# Fitting a nanobody to the helices of a Sel1 repeat protein

The surface this nanobody covers is almost entirely helical, with hydrophobic side chains lying among charged ones. It belongs to a bacterial Sel1 repeat family protein. All structures and binding effects described here are computed predictions, and none has been measured in an experiment.

Target sequence: MPHNLAALFYSPDGIAPDQGLWITTMTQASIAGSARASFILAEHYHKTDPIQAAEFLEKAKEQNYEKFDHRFYQEIVALRERMGG

Starting nanobody: QVQLQESGGGLVQAGSSLRLACAATGSFRFILEMGWYRQAPGKQRGMVAIIYILGSTFYADSVKGRFTISRDNAKNTVYLQMNSLKPEDTATYYCHADVFLNAGGVIVEYDYWGQGTQVTVSS

In silico complex, binder last:
């Protein structure tokens, strides 16, 4: 049964019941080559684990290189700037 | 399978406001981002505004400060509030979503586009 993600959008006020599920799914997709999943994980970790966040952002850049999506490249640059290096 | 249904376009005078809506329906595992793109005749489709799964947003420089993207998670709907409209905002506006689907036990990433809604801004 598919999950309705709109009901699973991350809540800024705490732990959602499905937080472990979406993180596991994004991690599996990142391993399988999804640049978008790697990007989301970078944003997720950037305040709590900046080293892991930077690694995921570089992974997103490398994965996007294979498909080369110029629009997504600009999104990657913007996130790197928000993370402050 | 996902369907995106846009509404809220129209013909308005410069300086006016419009609010676009896009409802996502169908079967999906996660919506990674939803957003709006626009295309004027003879031009390439360009990004306008994106809202990501974690709630952050990204805007084209040309619309910053005038357009606001928001969402209603209970309705699987994103909105684009367009203020201070200019003739150069005239375009077909397309809703876009990047999603994960579960296809036979495998997570597959796919994107979907709406049919477009026309926004025309006259001087």
């Amino acid at each position: 049964m598919p999950h309705n993600l709109a009901a699973l959008f991350y809540s800024p006020d705490g732990i959602a019941p499905d937080q472990g599920l979406w993180i596991t799914t994004m991690t599996q997709a990142s391993i399988a080559g999804s640049a978008r999943a790697s990007f989301i994980l970078a944003e997720h970790y950037h305040k709590t684990d900046p080293i892991q966040a930077a690694e995921f952002l570089e992974k997103a850049k490398e994965q996007n290189y294979e498909k080369f999506d110029h629009r997504f490249y600009q999104e990657i640059v913007a996130l790197r700037e928000r993370m402050g290096g | 399978q996902v369907q995106l249904q846009e509404s809220g376009g129209g013909l308005v005078q410069a300086g006016s406001s419009l609010r676009l809506a896009c409802a996502a329906t169908g079967s999906f595992r996660f919506i990674l981002e939803m957003g709006w793109y626009r295309q004027a005749p003879g031009k390439q489709r360009g990004m306008v505004a994106i809202i990501y799964i974690l709630g952050s947003t990204f805007y084209a420089d040309s619309v910053k400060g005038r357009f606001t993207i928001s969402r209603d998670n209970a309705k699987n709907t994103v909105y684009l509030q367009m203020n201070s409209l200019k003739p150069e905002d005239t375009a077909t506006y397309y809703c876009h979503a990047d999603v994960f689907l579960n296809a036979g036990g495998v997570i597959v990433e796919y994107d979907y586009w709406g049919q477009g809604t026309q926004v025309t801004v006259s001087s």

Residues are numbered sequentially along each chain, without an antibody numbering scheme. Every mutation is in the nanobody, whose binding loops are CDR1, CDR2 and CDR3. Each variant is made from, and compared with, the best design so far, called the parent.

## CDR2 and the polar contacts

What happens when Phe30→Ser in CDR1 is combined with Ile50→Glu and Ile53→Leu in CDR2? Predicted binding is weaker. In the parent, Phe30 rests against the target's Trp22, Thr25 and Met26, Ile50 against its Glu75, and Ile53 against its Phe9 and Ile40. The variant cannot be placed reliably. Losing a ring and bringing a negative charge near Glu75 are both plausible costs, but their effects cannot be separated.

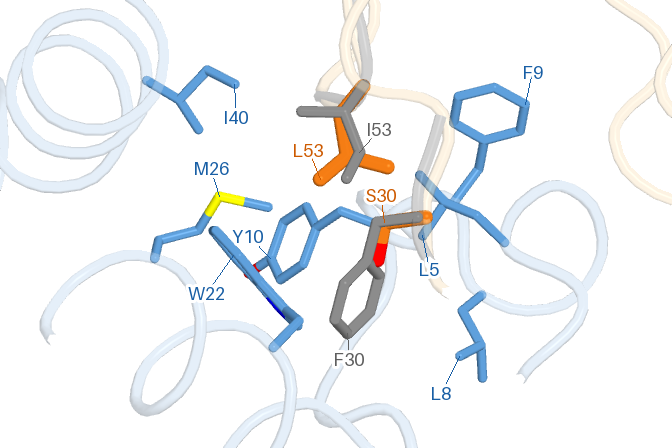
Ile53→Leu and Phe30→Ser are overlaid on the parent's pose, with old side chains gray, new ones orange and target residues, including Phe9, Trp22, Met26 and Ile40, blue. Each close-up shows one of several predicted models, with close polar atoms joined by dashes; only those that persist from model to model count as bonds in the text.

How does Ser56→Lys in CDR2 fare? It is expected to hurt binding. Ser56 forms a hydrogen bond with the target's Glu43, so lysine might seem a natural partner, yet the variant has no dependable binding geometry. Perhaps a short hydroxyl side chain fits a distance that lysine overshoots.

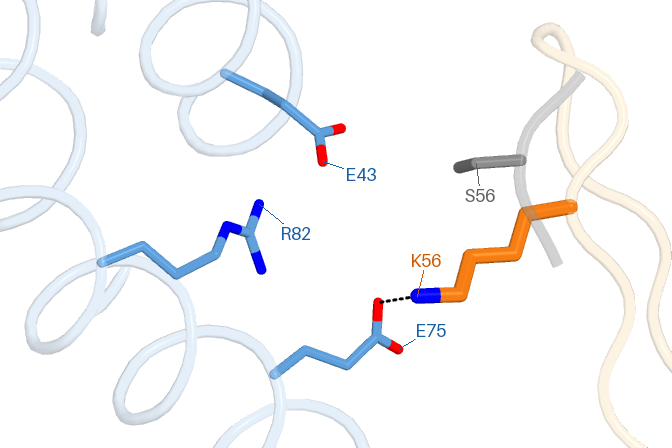
Ser56→Lys is shown with the target's Glu43, Glu75 and Arg82.

What does Glu109→Asp do in CDR3? It is predicted to weaken binding greatly. Glu109 hydrogen-bonds to Ser34, in a loop of the target. Aspartate keeps the charge but is one methylene shorter and may fail to reach, although the variant's placement is too uncertain to confirm this.

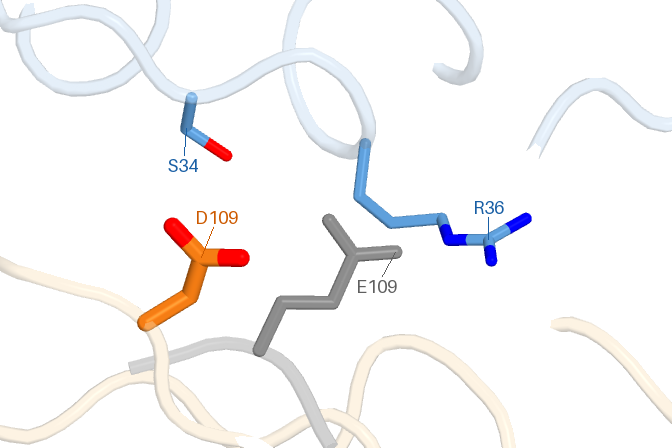
Glu109→Asp appears beside the target's Ser34 and Arg36.

And if Ser27→Ala in CDR1 accompanies Ile50→His in CDR2? The pair is computed to be favorable, and this variant becomes the parent. Position 27 makes no lasting contact with the target before or after. Where Ile50 simply lay against the target's Glu75, His50 hydrogen-bonds to both Glu75 and the target's Arg71, and also leans on that arginine.

Elsewhere, the backbone of nanobody Thr57 gains a hydrogen bond to target Arg82, and nanobody Phe58 meets target Phe39, while some contacts lapse, including that of Phe30 with target Met26. Histidine can donate and accept hydrogen bonds, which probably suits this charged spot, though neither mutation is tested alone.

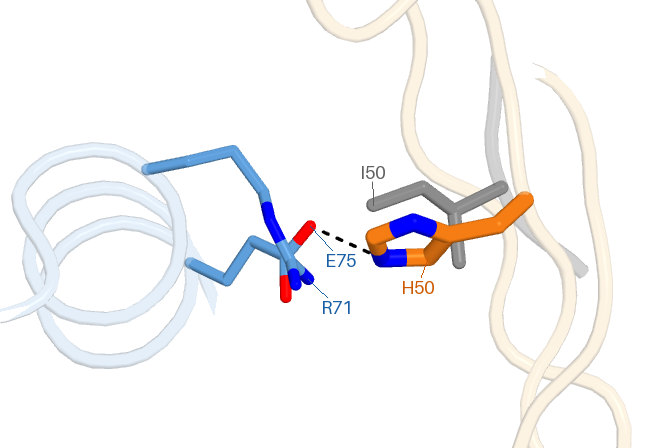
Ile50→His is drawn with the target's Arg71 and Glu75.

## Aromatic side chains across the loops

What follows from Phe30→Val alone in CDR1? The mutation is computed to be unfavorable. The parent's ring covers the target's Trp22 and Thr25, whereas valine only grazes its Leu8 and Met26. Nanobody Phe100 picks up contacts with target Ser34 and Ala37, but these apparently do not make up the difference.

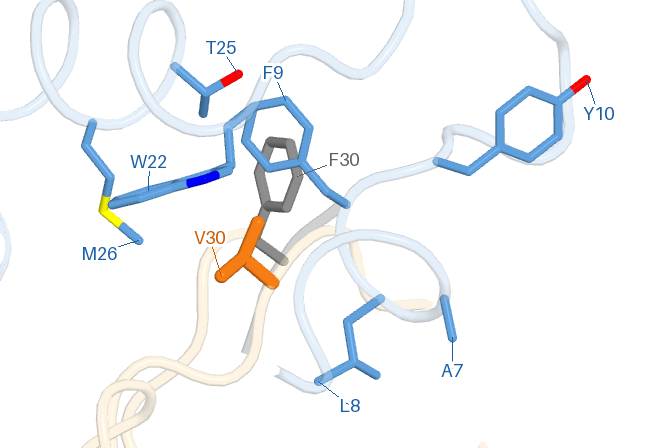
Phe30→Val is shown among target residues including Leu8, Trp22, Thr25 and Met26.

How does the interface respond to Phe58→Lys in CDR2? Predicted binding is much weaker. Phe58 lies against the target's Phe39, Glu75 and Arg82, and no trustworthy arrangement emerges for the lysine variant. A flat ring likely suits this surface better than a flexible chain, whose positive charge could also be repelled by Arg82.

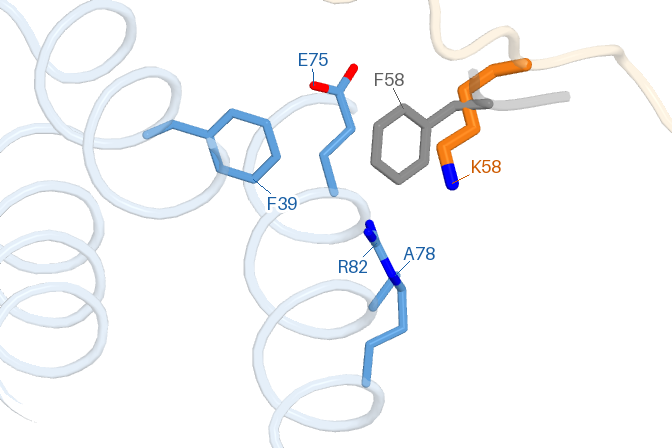
Phe58→Lys appears with the target's Phe39, Glu75, Ala78 and Arg82.

What about Phe100→Trp in CDR3? It is expected to hurt binding. Tryptophan keeps the contacts with the target's Thr25, Met26 and Ala29 and adds Ala37. However, nanobody Tyr52 loses touch with target Ile40, and nanobody Ile107 with target Thr25. The larger ring may gain its local contact by disturbing the fit elsewhere.

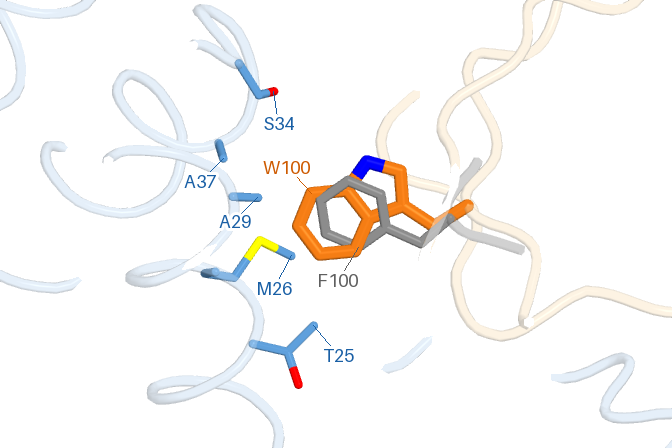
Phe100→Trp is drawn with the target's Thr25, Met26, Ala29, Ser34 and Ala37.

Where does Arg29→Tyr in CDR1 lead? Predicted binding is essentially unchanged, and the parent is kept. Arginine contacts the target's Leu21, while tyrosine contacts Thr25, a helical turn away. The exchange seems to be roughly even.

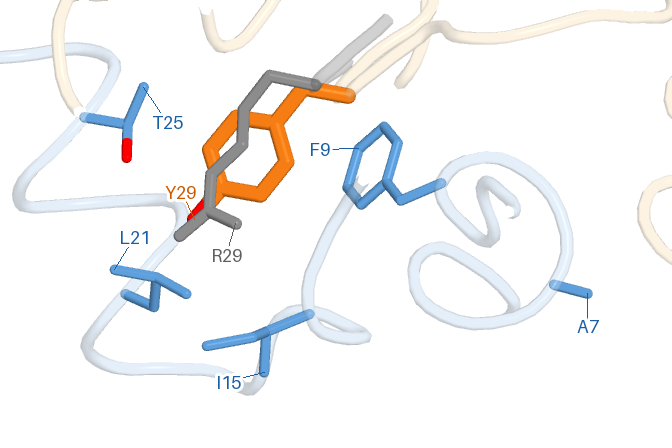
Arg29→Tyr is shown with target residues including Phe9, Leu21 and Thr25.

What comes of pairing Ser56→Leu with Phe58→Val in CDR2? Together they are predicted to weaken binding sharply. In this parent, Ser56 hydrogen-bonds to the target's Glu43, with backbone as well as side chain involved. Leucine lacks the hydroxyl, and valine offers less surface than Phe58 to the target's Phe39, Glu75 and Arg82. Either loss could matter, but the variant's own contacts are unresolved.

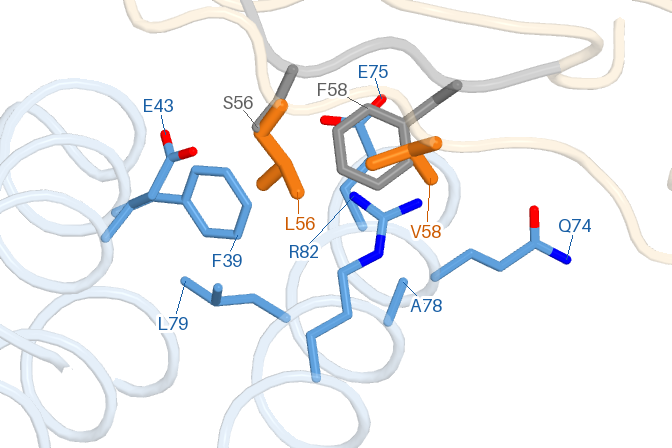
Phe58→Val and Ser56→Leu appear with target residues including Phe39, Glu43, Glu75 and Arg82.

How do Phe28→Tyr and Phe30→Leu in CDR1 fare alongside Tyr52→Met in CDR2? The set is computed to be strongly unfavorable. Phe28 only brushes the target's Leu5 and Ala6, and Phe30 meets its Trp22 and Thr25. Tyr52 nestles among the target's Arg36, Phe39, Ile40 and Glu75, and hydrogen-bonds to that glutamate. Methionine has neither ring nor hydroxyl, making it a reasonable suspect, but with simultaneous mutations and no reliable structure the cause stays open.

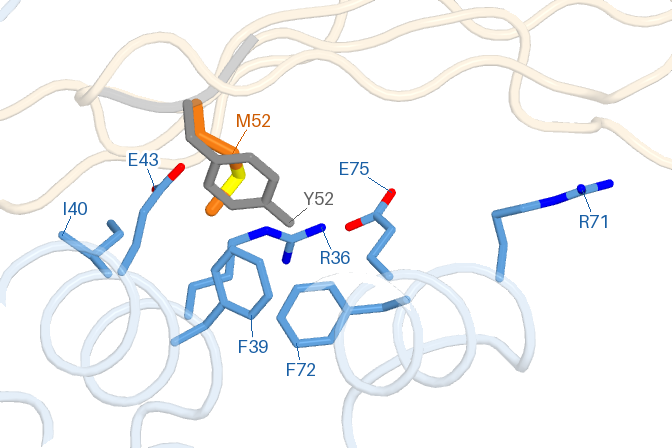
Tyr52→Met is drawn among target residues including Arg36, Phe39, Ile40 and Glu75.

What if Tyr52→Trp in CDR2 comes with Gly26→Asp in CDR1? This is expected to hurt binding badly. Gly26 has no stable contact with the target, and the variant cannot be positioned with confidence. Tryptophan is aromatic, but it is bulkier than tyrosine and lacks the hydroxyl for target Glu75. Replacing glycine could also strain CDR1.

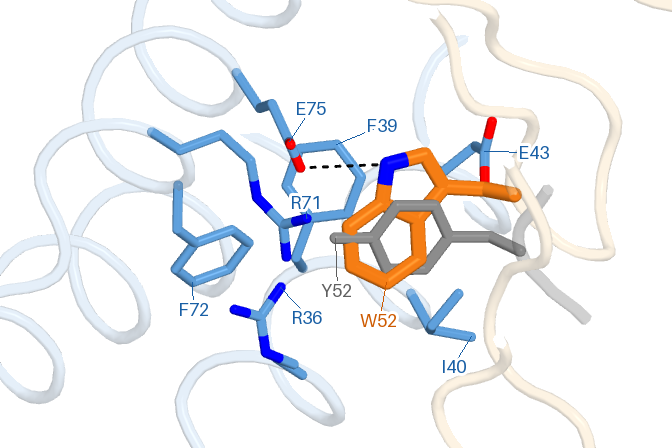
Tyr52→Trp is shown with target residues including Arg36, Phe39, Ile40 and Glu75.

## The CDR3 patch and its neighboring loops

What is the effect of Phe100→Leu in CDR3? It is predicted to strengthen binding, and it is carried into the new parent. Leucine stays against the target's Met26 and Ala29 but gives up Thr25, while nanobody Phe30 regains target Met26. Taken with the tryptophan variant, this suggests that the patch prefers a moderately sized hydrophobic side chain.

The contacts do not fully explain the gain, however. Nanobody Thr57 and Phe58 both lose target Arg82, and the salt bridge from nanobody Asp98 to target Arg36 disappears.

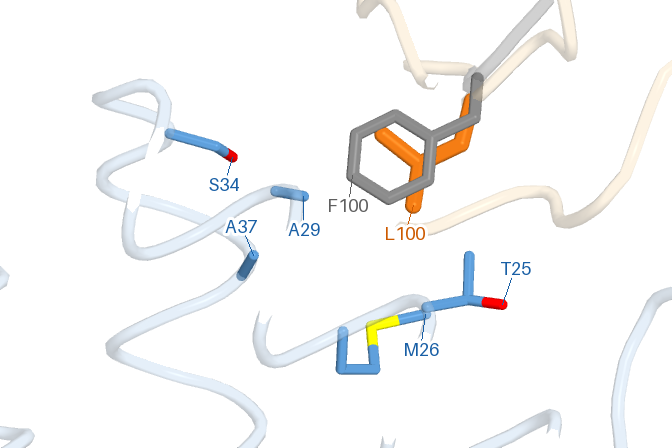
Phe100→Leu appears with the target's Thr25, Met26, Ala29, Ser34 and Ala37.

How do His50→Phe and Phe58→Tyr in CDR2 combine with Ile107→Val in CDR3? Predicted binding is far weaker. Phe50 still touches the target's Arg71 but cannot make histidine's hydrogen bonds to that residue and Glu75. Tyr58 keeps target Glu75 and loses Phe39. Val107 retains target Thr25 and Gln28 and adds Ala29, while the nanobody's framework loses contacts with target Phe9. The CDR2 losses offer a plausible explanation, though no mutation is isolated.

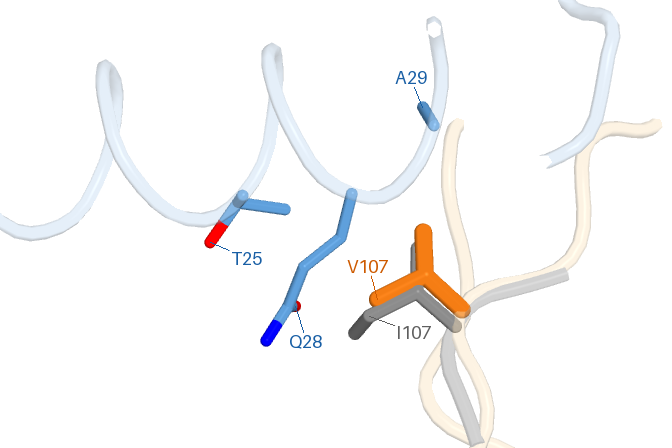
Ile107→Val is drawn with the target's Thr25, Gln28 and Ala29.

What happens with His50→Tyr and Ser56→Gly, both in CDR2? The pair is computed to be highly unfavorable. Neither new residue holds a contact with the target, so the hydrogen bonds from these positions to its Arg71, Glu75 and Glu43 are gone. The nanobody also shifts: CDR1 picks up target His3 and Ala7, while Tyr52 leaves target Arg36 and Ile40, and Phe58 leaves target Phe39. Those hydrogen bonds may help hold CDR2 in register.

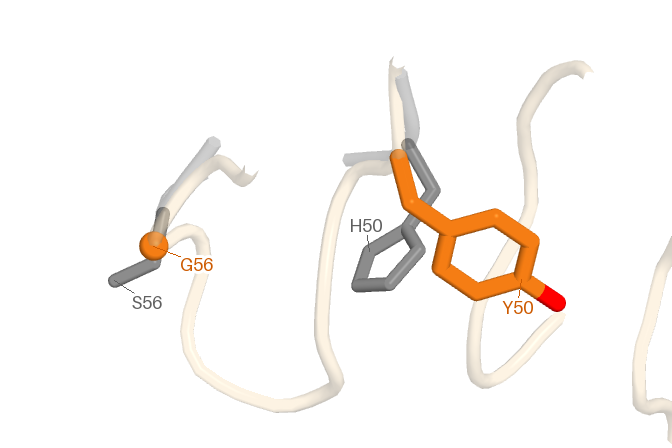
His50→Tyr and Ser56→Gly are shown with the parent overlaid on the variant's pose, with no target residue near enough to draw.

What results from Gly26→Phe and Glu33→Asp in CDR1, together with Phe58→Asn in CDR2? They are predicted to weaken binding greatly. In the parent, Gly26 has no regular partner, Glu33 only skims the target's Arg36 and Arg71, and Phe58 sits against its Phe39 and Glu75. The variant's placement is uncertain. A cost for removing the Phe58 ring would agree with the lysine variant, but the CDR1 mutations may contribute too.

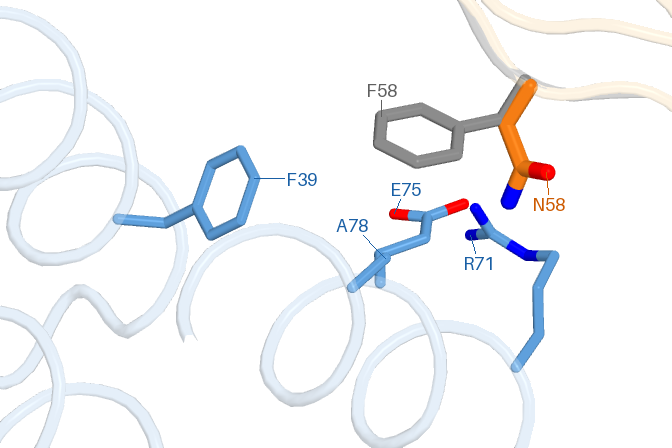
Phe58→Asn is overlaid on the parent's pose beside the target's Phe39, Arg71, Glu75 and Ala78.

How do Phe30→Ala and Met34→Leu in CDR1 fare with Ile53→Pro in CDR2? The combination is expected to help binding, and all three are kept. Ala30 gives up the target's Trp22 and Thr25 and only just reaches Met26. Position 34 moves from target Phe9 to Tyr10, and Pro53 keeps target Ile40 while losing Leu8. Nanobody Leu32 and Asp98 gain contact with target Arg36, restoring the Asp98 salt bridge, although Leu100 loses target Met26.

Proline may stiffen CDR2, and the loops may settle more closely around Arg36. No single mutation can take the credit, and since valine alone at position 30 is computed to be unfavorable, smaller is not simply better there.

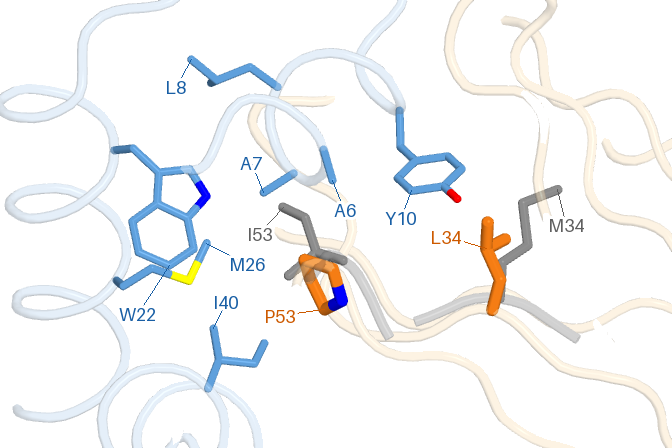
Ile53→Pro and Met34→Leu appear with target residues including Leu8, Tyr10, Trp22 and Ile40.

## The interface as a whole

That variant is the best overall, with much stronger predicted binding than the starting nanobody. It carries Ser27→Ala, Phe30→Ala, Met34→Leu, Ile50→His, Ile53→Pro and Phe100→Leu.

Final nanobody: QVQLQESGGGLVQAGSSLRLACAATGAFRAILELGWYRQAPGKQRGMVAHIYPLGSTFYADSVKGRFTISRDNAKNTVYLQMNSLKPEDTATYYCHADVLLNAGGVIVEYDYWGQGTQVTVSS

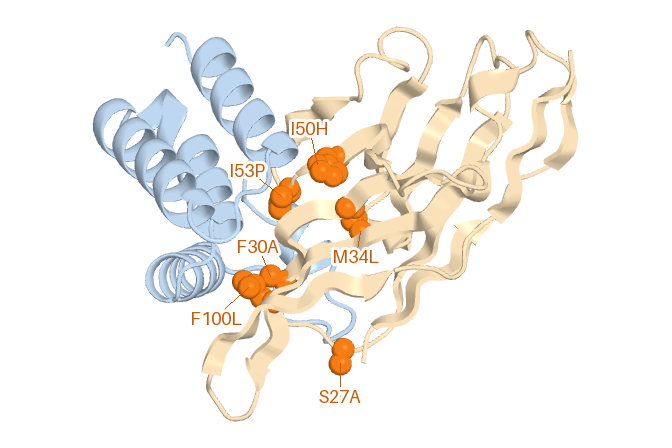
The final complex has the target in pale blue, the nanobody in pale orange and the side chains that differ from the start as orange spheres.

The predictions favor a CDR2 that combines aromatic surface with well-placed hydrogen bonds. His50 and Tyr52 bond to the target's Glu75, the rings of Tyr52 and Phe58 lie against its Phe39, and the short Ser56 bonds to its Glu43. In CDR3, they favor a medium-sized hydrophobic residue at position 100 against target Ala29, and the full length of Glu109 toward target Ser34. Acidic Asp98 pairs with target Arg36, while nonpolar Leu32 and Pro53 meet target Ile40 and Leu34 meets target Tyr10, though these four are never tested individually.

The clearest things to avoid, judging from single mutations, are lysine at 56 or 58, tryptophan at 100, aspartate at 109 and valine at 30. Combined mutations also argue, less directly, against replacing Tyr52 or putting a larger ring in place of His50. On this surface, the predictions appear to reward the reach and shape of a side chain more than added bulk or a complementary charge alone.